# Side-chain replacements in an antibody Fv against a DUF4911 protein

The target is a bacterial DUF4911 domain-containing protein: MEKTKRFIMSREGIGFFKAILESYEEVALLTVLDGKRGDIQVIFPVCFEETVDGIIADMARFGIAFQEVADV

The starting Fv, with heavy (HC) and light (LC) chains each numbered sequentially: VH: QVQLQQSGAELVKPGASVKISCKASGYTLTDYDMNWVKQRPGKGLEWIGQILRVFGFVNYNGKFKGKATLTADKSSSTAYMQFSSLTSEDSAVYFCARPTRRSPHAMDYWGQGTTLTVSS VL: DIQMTQTTSSLSASLGDRVSISCRASQDINKRLNWYQQKPDGTVKLLIHYASNLASGVPSRFSGSGFGTDYSLTITNLEQEDIATYFCQQYGYEADTFGAGTKLEIK

Structure prediction before any mutation:
Amino acid sequence: MEKTKRFIMSREGIGFFKAILESYEEVALLTVLDGKRGDIQVIFPVCFEETVDGIIADMARFGIAFQEVADV
Amino acid sequence: QVQLQQSGAELVKPGASVKISCKASGYTLTDYDMNWVKQRPGKGLEWIGQILRVFGFVNYNGKFKGKATLTADKSSSTAYMQFSSLTSEDSAVYFCARPTRRSPHAMDYWGQGTTLTVSS
Amino acid sequence: DIQMTQTTSSLSASLGDRVSISCRASQDINKRLNWYQQKPDGTVKLLIHYASNLASGVPSRFSGSGFGTDYSLTITNLEQEDIATYFCQQYGYEADTFGAGTKLEIK
């Protein structure tokens, strides 16, 4: 079973997030939905939710501005 | 068997520098992040910072920026924390702690602690 | 910084009892909370990660729960080895912060 999270994030933040995600073998897939808006989607198995959420917390530690958005 | 073995107690004078070591065994040091934590009686635990396995990036708690320097030496399997300009407020027990690969903020292995005493 | 409050600084209980230790965050931390045990000799052990996930090798008599700002660690069937100080840790935003600890005494 998979989950999806959506974010609005700066271009610099997207690059950093992608680099960190790739260091965790096969934990998630990042897709850019709208590069101009910084609209991205992260898809991951439910069993990796804690890992993905921990990586999101690392983004905050580095002072990267982002907002999680709901599917509406 | 994962172990983090820290260097022995330090007694130093104000204004000095000290370097605390944390030797990792049972795993490859650079495959995991490394965290450092300060413990003073009555002040609880304070996170000092981390060195990430990703590119060796270092992230500091702002309270310790410019005070602590975190490094790692893969060849000796040892992480280091250096303090400078020591004061009595720096007297504490200091831990290194390794998080899991899959839960990067959950520190599942801790060193035994290093007591630092800064004599006035 | 996010402040973590453990309102109970010490707790006394009997062998076999059930105890709960509370931890409250100054803002919603979305289950980004871990629990640690520090024995009197100073050794530290991870008990619970991500609010409710039991760490490897930890007895099932330990459990964690909570959401938002309010979290708790529950220990059932207290044993002598549970004499320790228990800390919560948040990692939601900015620097990690810890609660001040709850010291558990048995007798």

All structures and binding effects described here are computed, not measured.

Step 1. HC N59A (CDR-H2) with LC R32N (CDR-L1) is predicted to be neutral. Alanine keeps the asparagine's contacts with target R61 and F62. LC N32 gives up arginine's salt bridge to target D53 and its contact with A57, but LC N30 gains a hydrogen bond to D53, which may compensate. The starting design remains the template.

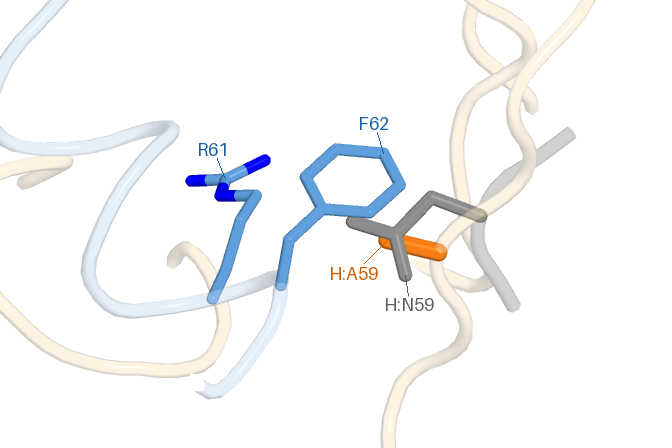
HC N59A beside target R61 and F62, with the old side chain gray, the new one orange and target residues blue. Each close-up shows one of several predicted models, with close polar atoms joined by dashes; the discussion ignores those that don't recur across predictions.

Step 2. HC S103A (CDR-H3) with LC H49K (framework) scores above the template. Both positions face target E50. Alanine drops serine's hydrogen bond but stays in contact, while lysine exchanges histidine's hydrogen bond for a salt bridge. Elsewhere, HC R53 loses its hydrogen bonds to target S23. Neither replacement can be credited separately, and both enter the template.

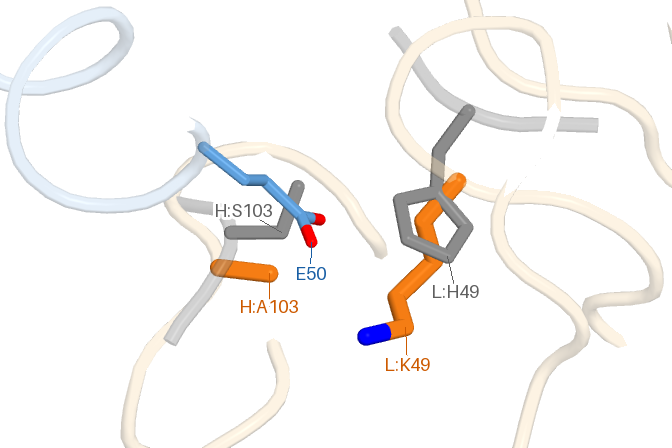
LC H49K and HC S103A beside target E50.

Step 3. HC Q50W (CDR-H2) with LC N30K (CDR-L1) is expected to make little difference. Tryptophan rests against target D58 and F62, where glutamine only grazed D58 and R61, but HC H105 loses its hydrogen bond to R61. The lysine, like the asparagine before it, scarcely reaches target D53. Gains and losses may cancel, and the template stands.

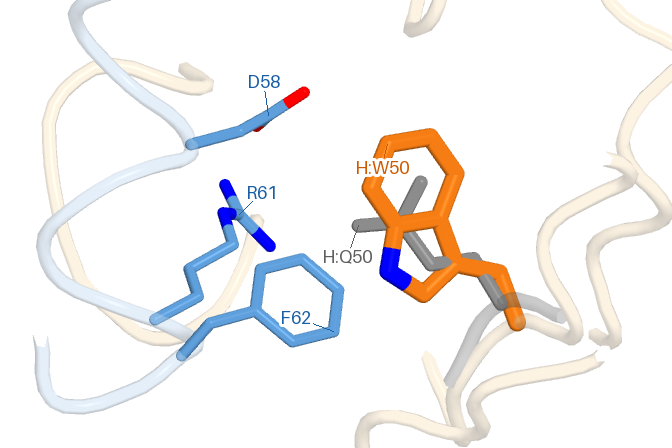
HC Q50W with target D58, R61 and F62.

Step 4. HC D33N (CDR-H1) is expected to hurt. Aspartate lies close to target D58, so removing its charge should ease repulsion, yet asparagine makes little contact in return. HC R53 loses a hydrogen bond to target Y24, while HC W47 and Q50 gain contacts with R61. These shifts do not clearly explain the result, and HC D33 stays.

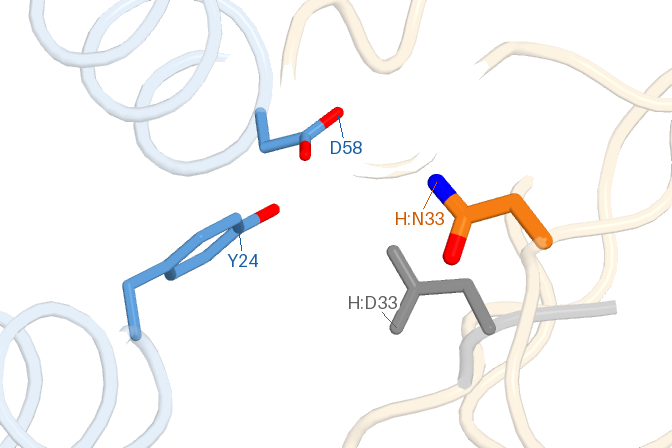
HC D33N near target Y24 and D58.

Step 5. HC P104I (CDR-H3) scores below the template. Isoleucine keeps proline's contacts with target Y24 and G54 and also reaches I55. Around it, HC R53 loses its hydrogen bond to Y24, HC H105 loses its bond to R61, and HC V54 leaves I20, although other contacts form with R61 and S23. The rearrangement may outweigh the added hydrophobic contact. The template is unchanged.

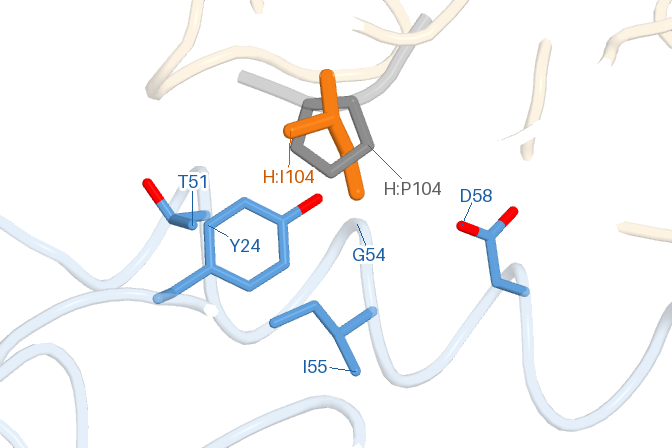
HC P104I among target Y24, T51, G54, I55 and D58.

Step 6. HC F57R (CDR-H2) with LC R32Y is predicted to be strongly deleterious. Phenylalanine lay against target F16 and F62, and LC R32 formed a salt bridge with D53. The variant cannot be placed reliably on the target, so its contacts are unknown. A charge on that aromatic patch is a plausible cause, but either replacement could be responsible. Neither is kept.

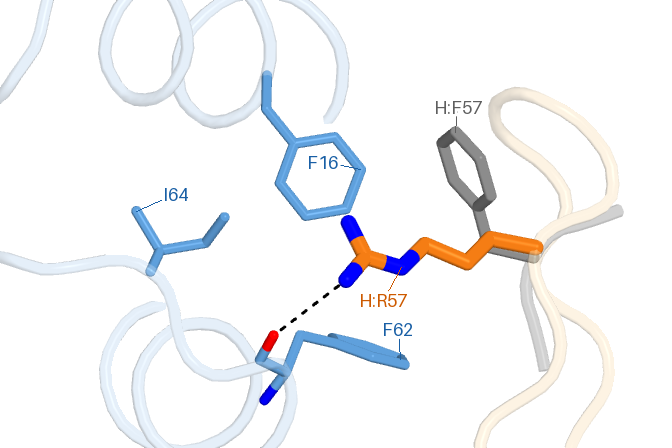
HC F57R with target F16, F62 and I64.

Step 7. HC R102Y with HC H105S, both in CDR-H3, is expected to reduce affinity sharply. Tyrosine preserves the contact with target F48 and the backbone hydrogen bond to T51, and trades arginine's bond to the E25 backbone for contact with V27. Serine makes no lasting contact, whereas histidine hydrogen-bonded to target D58 and R61. Losing those bonds may be the larger cost, though it is not tested alone. Both are discarded.

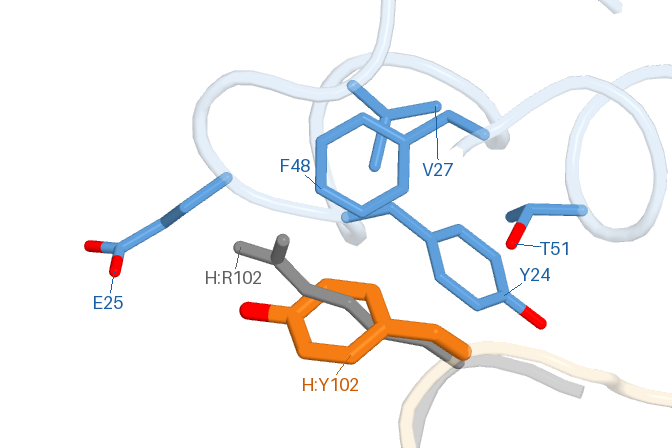
HC R102Y with target Y24, E25, V27, F48 and T51.

Step 8. LC E94R with LC D96S, both in CDR-L3, is expected to hurt. Position 94 keeps its backbone hydrogen bond to target R61, but serine only brushes the arginine that LC D96 held in a salt bridge. Removing two acids and adding a base near R61 probably makes the electrostatics less favorable. The template is retained.

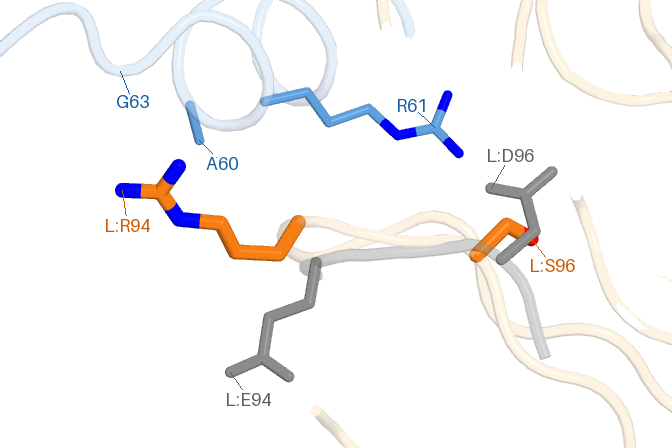
LC E94R and LC D96S near target A60, R61 and G63.

Step 9. HC P104I with LC K49H is predicted to be beneficial. Isoleucine again adds target I55 to the contacts with Y24 and G54. The restored histidine lies against target E50 and hydrogen-bonds to it, replacing lysine's salt bridge. This variant differs from that of step 5 only at LC 49, so histidine is favored over lysine when HC I104 is present. The contacts do not show why. Both replacements join HC A103 in the template.

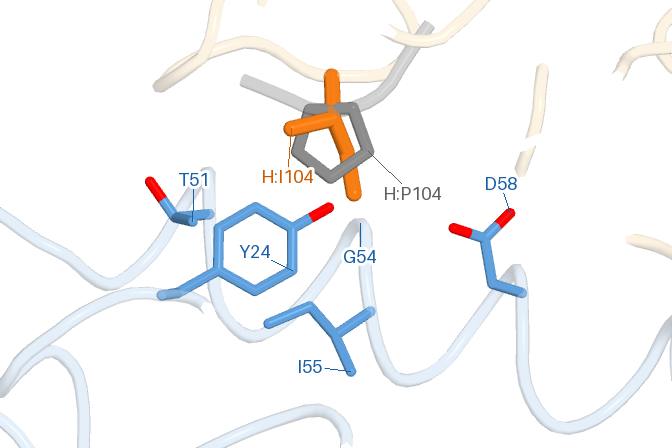
HC P104I with target Y24, T51, G54, I55 and D58.

Step 10. HC F57L scores about level with the template. Leucine covers target F16 and F62 as phenylalanine does, which suggests that a hydrophobic side chain suffices here without an aromatic ring. Phenylalanine is kept.

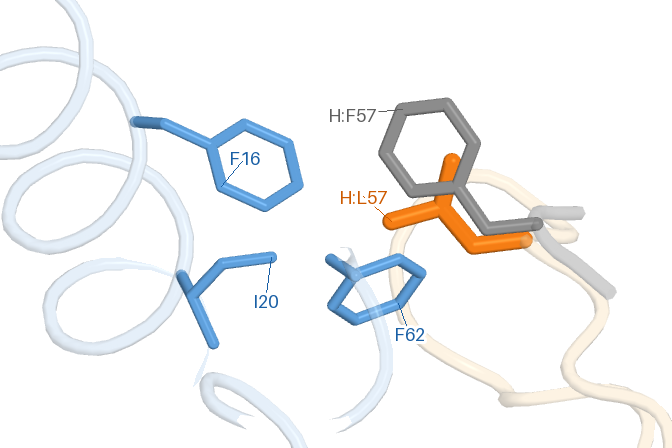
HC F57L against target F16, I20 and F62.

Step 11. HC D33P with LC Y50W (CDR-L2) scores far below the template. Proline removes the negative charge near target D58 and touches Y24. Tryptophan stays against target E49 and E50 but loses tyrosine's contact and hydrogen bond with D53. HC W47 and Q50 also let go of R61, while HC R101 gains contacts with F48 and T51. The missing hydroxyl or a backbone constrained by proline could each be costly. Neither replacement is adopted.

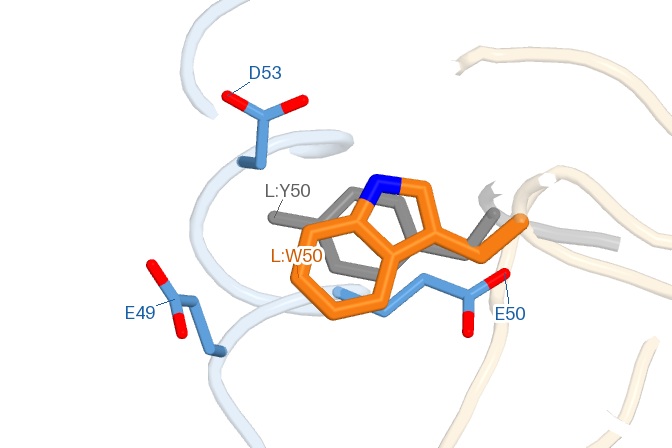
LC Y50W beside target E49, E50 and D53.

Step 12. LC R32H is expected to enhance affinity. Histidine stays against target D53, with a hydrogen bond in place of the salt bridge. HC F55 gains contact with target F16 and HC N59 bonds to the D58 backbone, while HC Q50 loses its bond to R61 and HC L52 leaves F62. The shorter side chain may let the Fv settle more favorably. LC H32 enters the template.

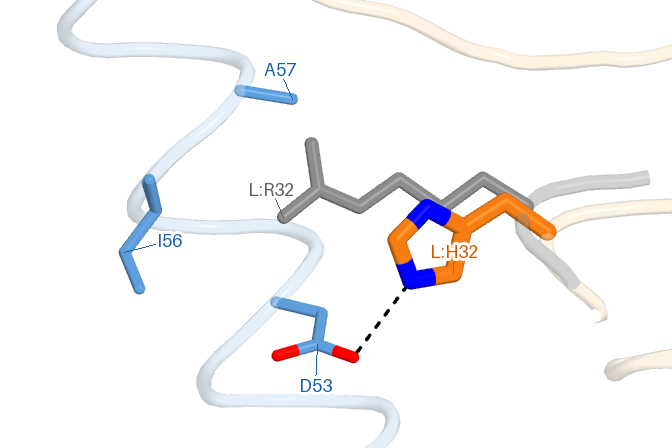
LC R32H with target D53, I56 and A57.

Step 13. HC D33W with HC L52R (CDR-H2) is expected to hurt severely. The aspartate sat near target D58 and the leucine touched it, but the variant yields no dependable binding geometry. Although arginine could in principle pair with D58, two larger side chains may crowd this part of the helix. The template stays.

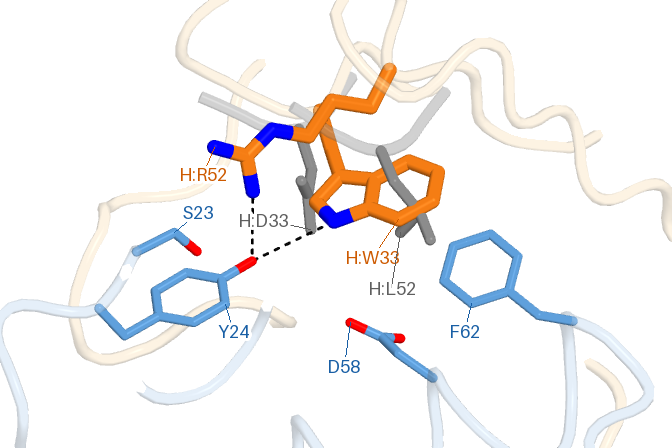
HC D33W and HC L52R with target S23, Y24, D58 and F62.

Step 14. HC N59D with HC A103L is predicted to be highly deleterious. Asparagine touched target R61 and F62 and hydrogen-bonded to the backbone of D58 and F62, while alanine lay just within reach of E50. The modelled placement is too uncertain to give new contacts. Since alanine at HC 59 was tolerated in step 1, added charge there or added bulk at HC 103 seems likelier to be at fault than lost bonds alone. Neither is carried forward.

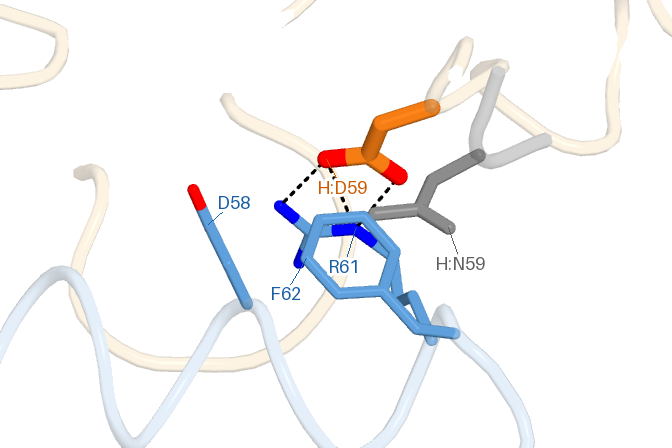
HC N59D near target D58, R61 and F62.

Step 15. HC F57Q is expected to reduce affinity. Glutamine still touches target F62 but loses F16. Together with the neutral result for leucine, this suggests that the patch prefers a nonpolar partner spanning both rings. HC F57 remains.

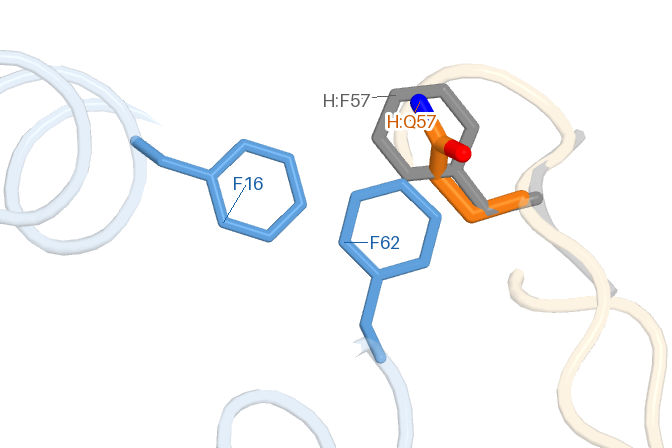
HC F57Q beside target F16 and F62.

The best design is the template from step 12, which carries HC S103A, HC P104I and LC R32H. It scores far above the start, and its interface is predicted with confidence.

Its sequence is: VH: QVQLQQSGAELVKPGASVKISCKASGYTLTDYDMNWVKQRPGKGLEWIGQILRVFGFVNYNGKFKGKATLTADKSSSTAYMQFSSLTSEDSAVYFCARPTRRAIHAMDYWGQGTTLTVSS VL: DIQMTQTTSSLSASLGDRVSISCRASQDINKHLNWYQQKPDGTVKLLIHYASNLASGVPSRFSGSGFGTDYSLTITNLEQEDIATYFCQQYGYEADTFGAGTKLEIK

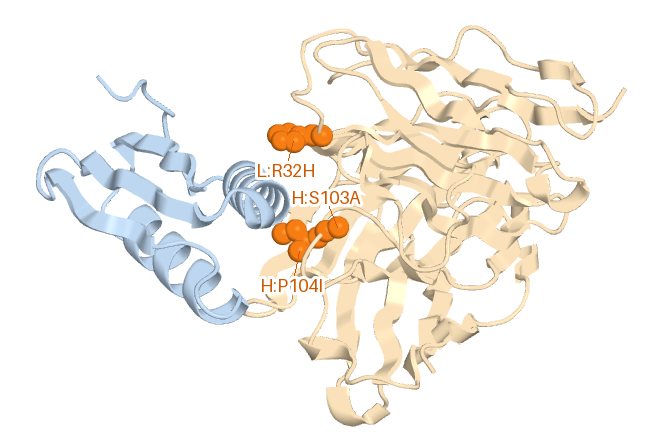
The final complex, with the target pale blue, the Fv pale orange and side chains that differ from the start as orange spheres.

The predictions favor a binder that combines hydrophobic cover with specific polar contacts along the target's helices. Target F16 and F62 call for a hydrophobic residue at HC 57, either phenylalanine or leucine, with HC V54 and F55 covering nearby I20, F16 and A19. Target Y24, G54 and I55 accept isoleucine at HC 104, provided here that LC 49 is histidine rather than lysine. HC R53 engages target S23 and Y24, HC R102 meets F48 and T51, and LC Y93 covers I56, A57, A60 and F66.

The target's acidic residues do not need salt bridges. The favored design uses hydrogen bonds from LC H49 to E50, from LC H32 and Y50 to D53, and from HC H105 to D58, with a small alanine at HC 103. Target R61 appears to prefer an acidic partner, supplied by LC D96.

The predictions argue against polar residues at HC 57 and against replacing HC D33, despite its closeness to target D58. They also disfavor removing the CDR-L3 acids, shortening HC H105, enlarging HC 52, HC 103 or LC 50, and placing an acid at HC 59, although these warnings all rest on paired replacements.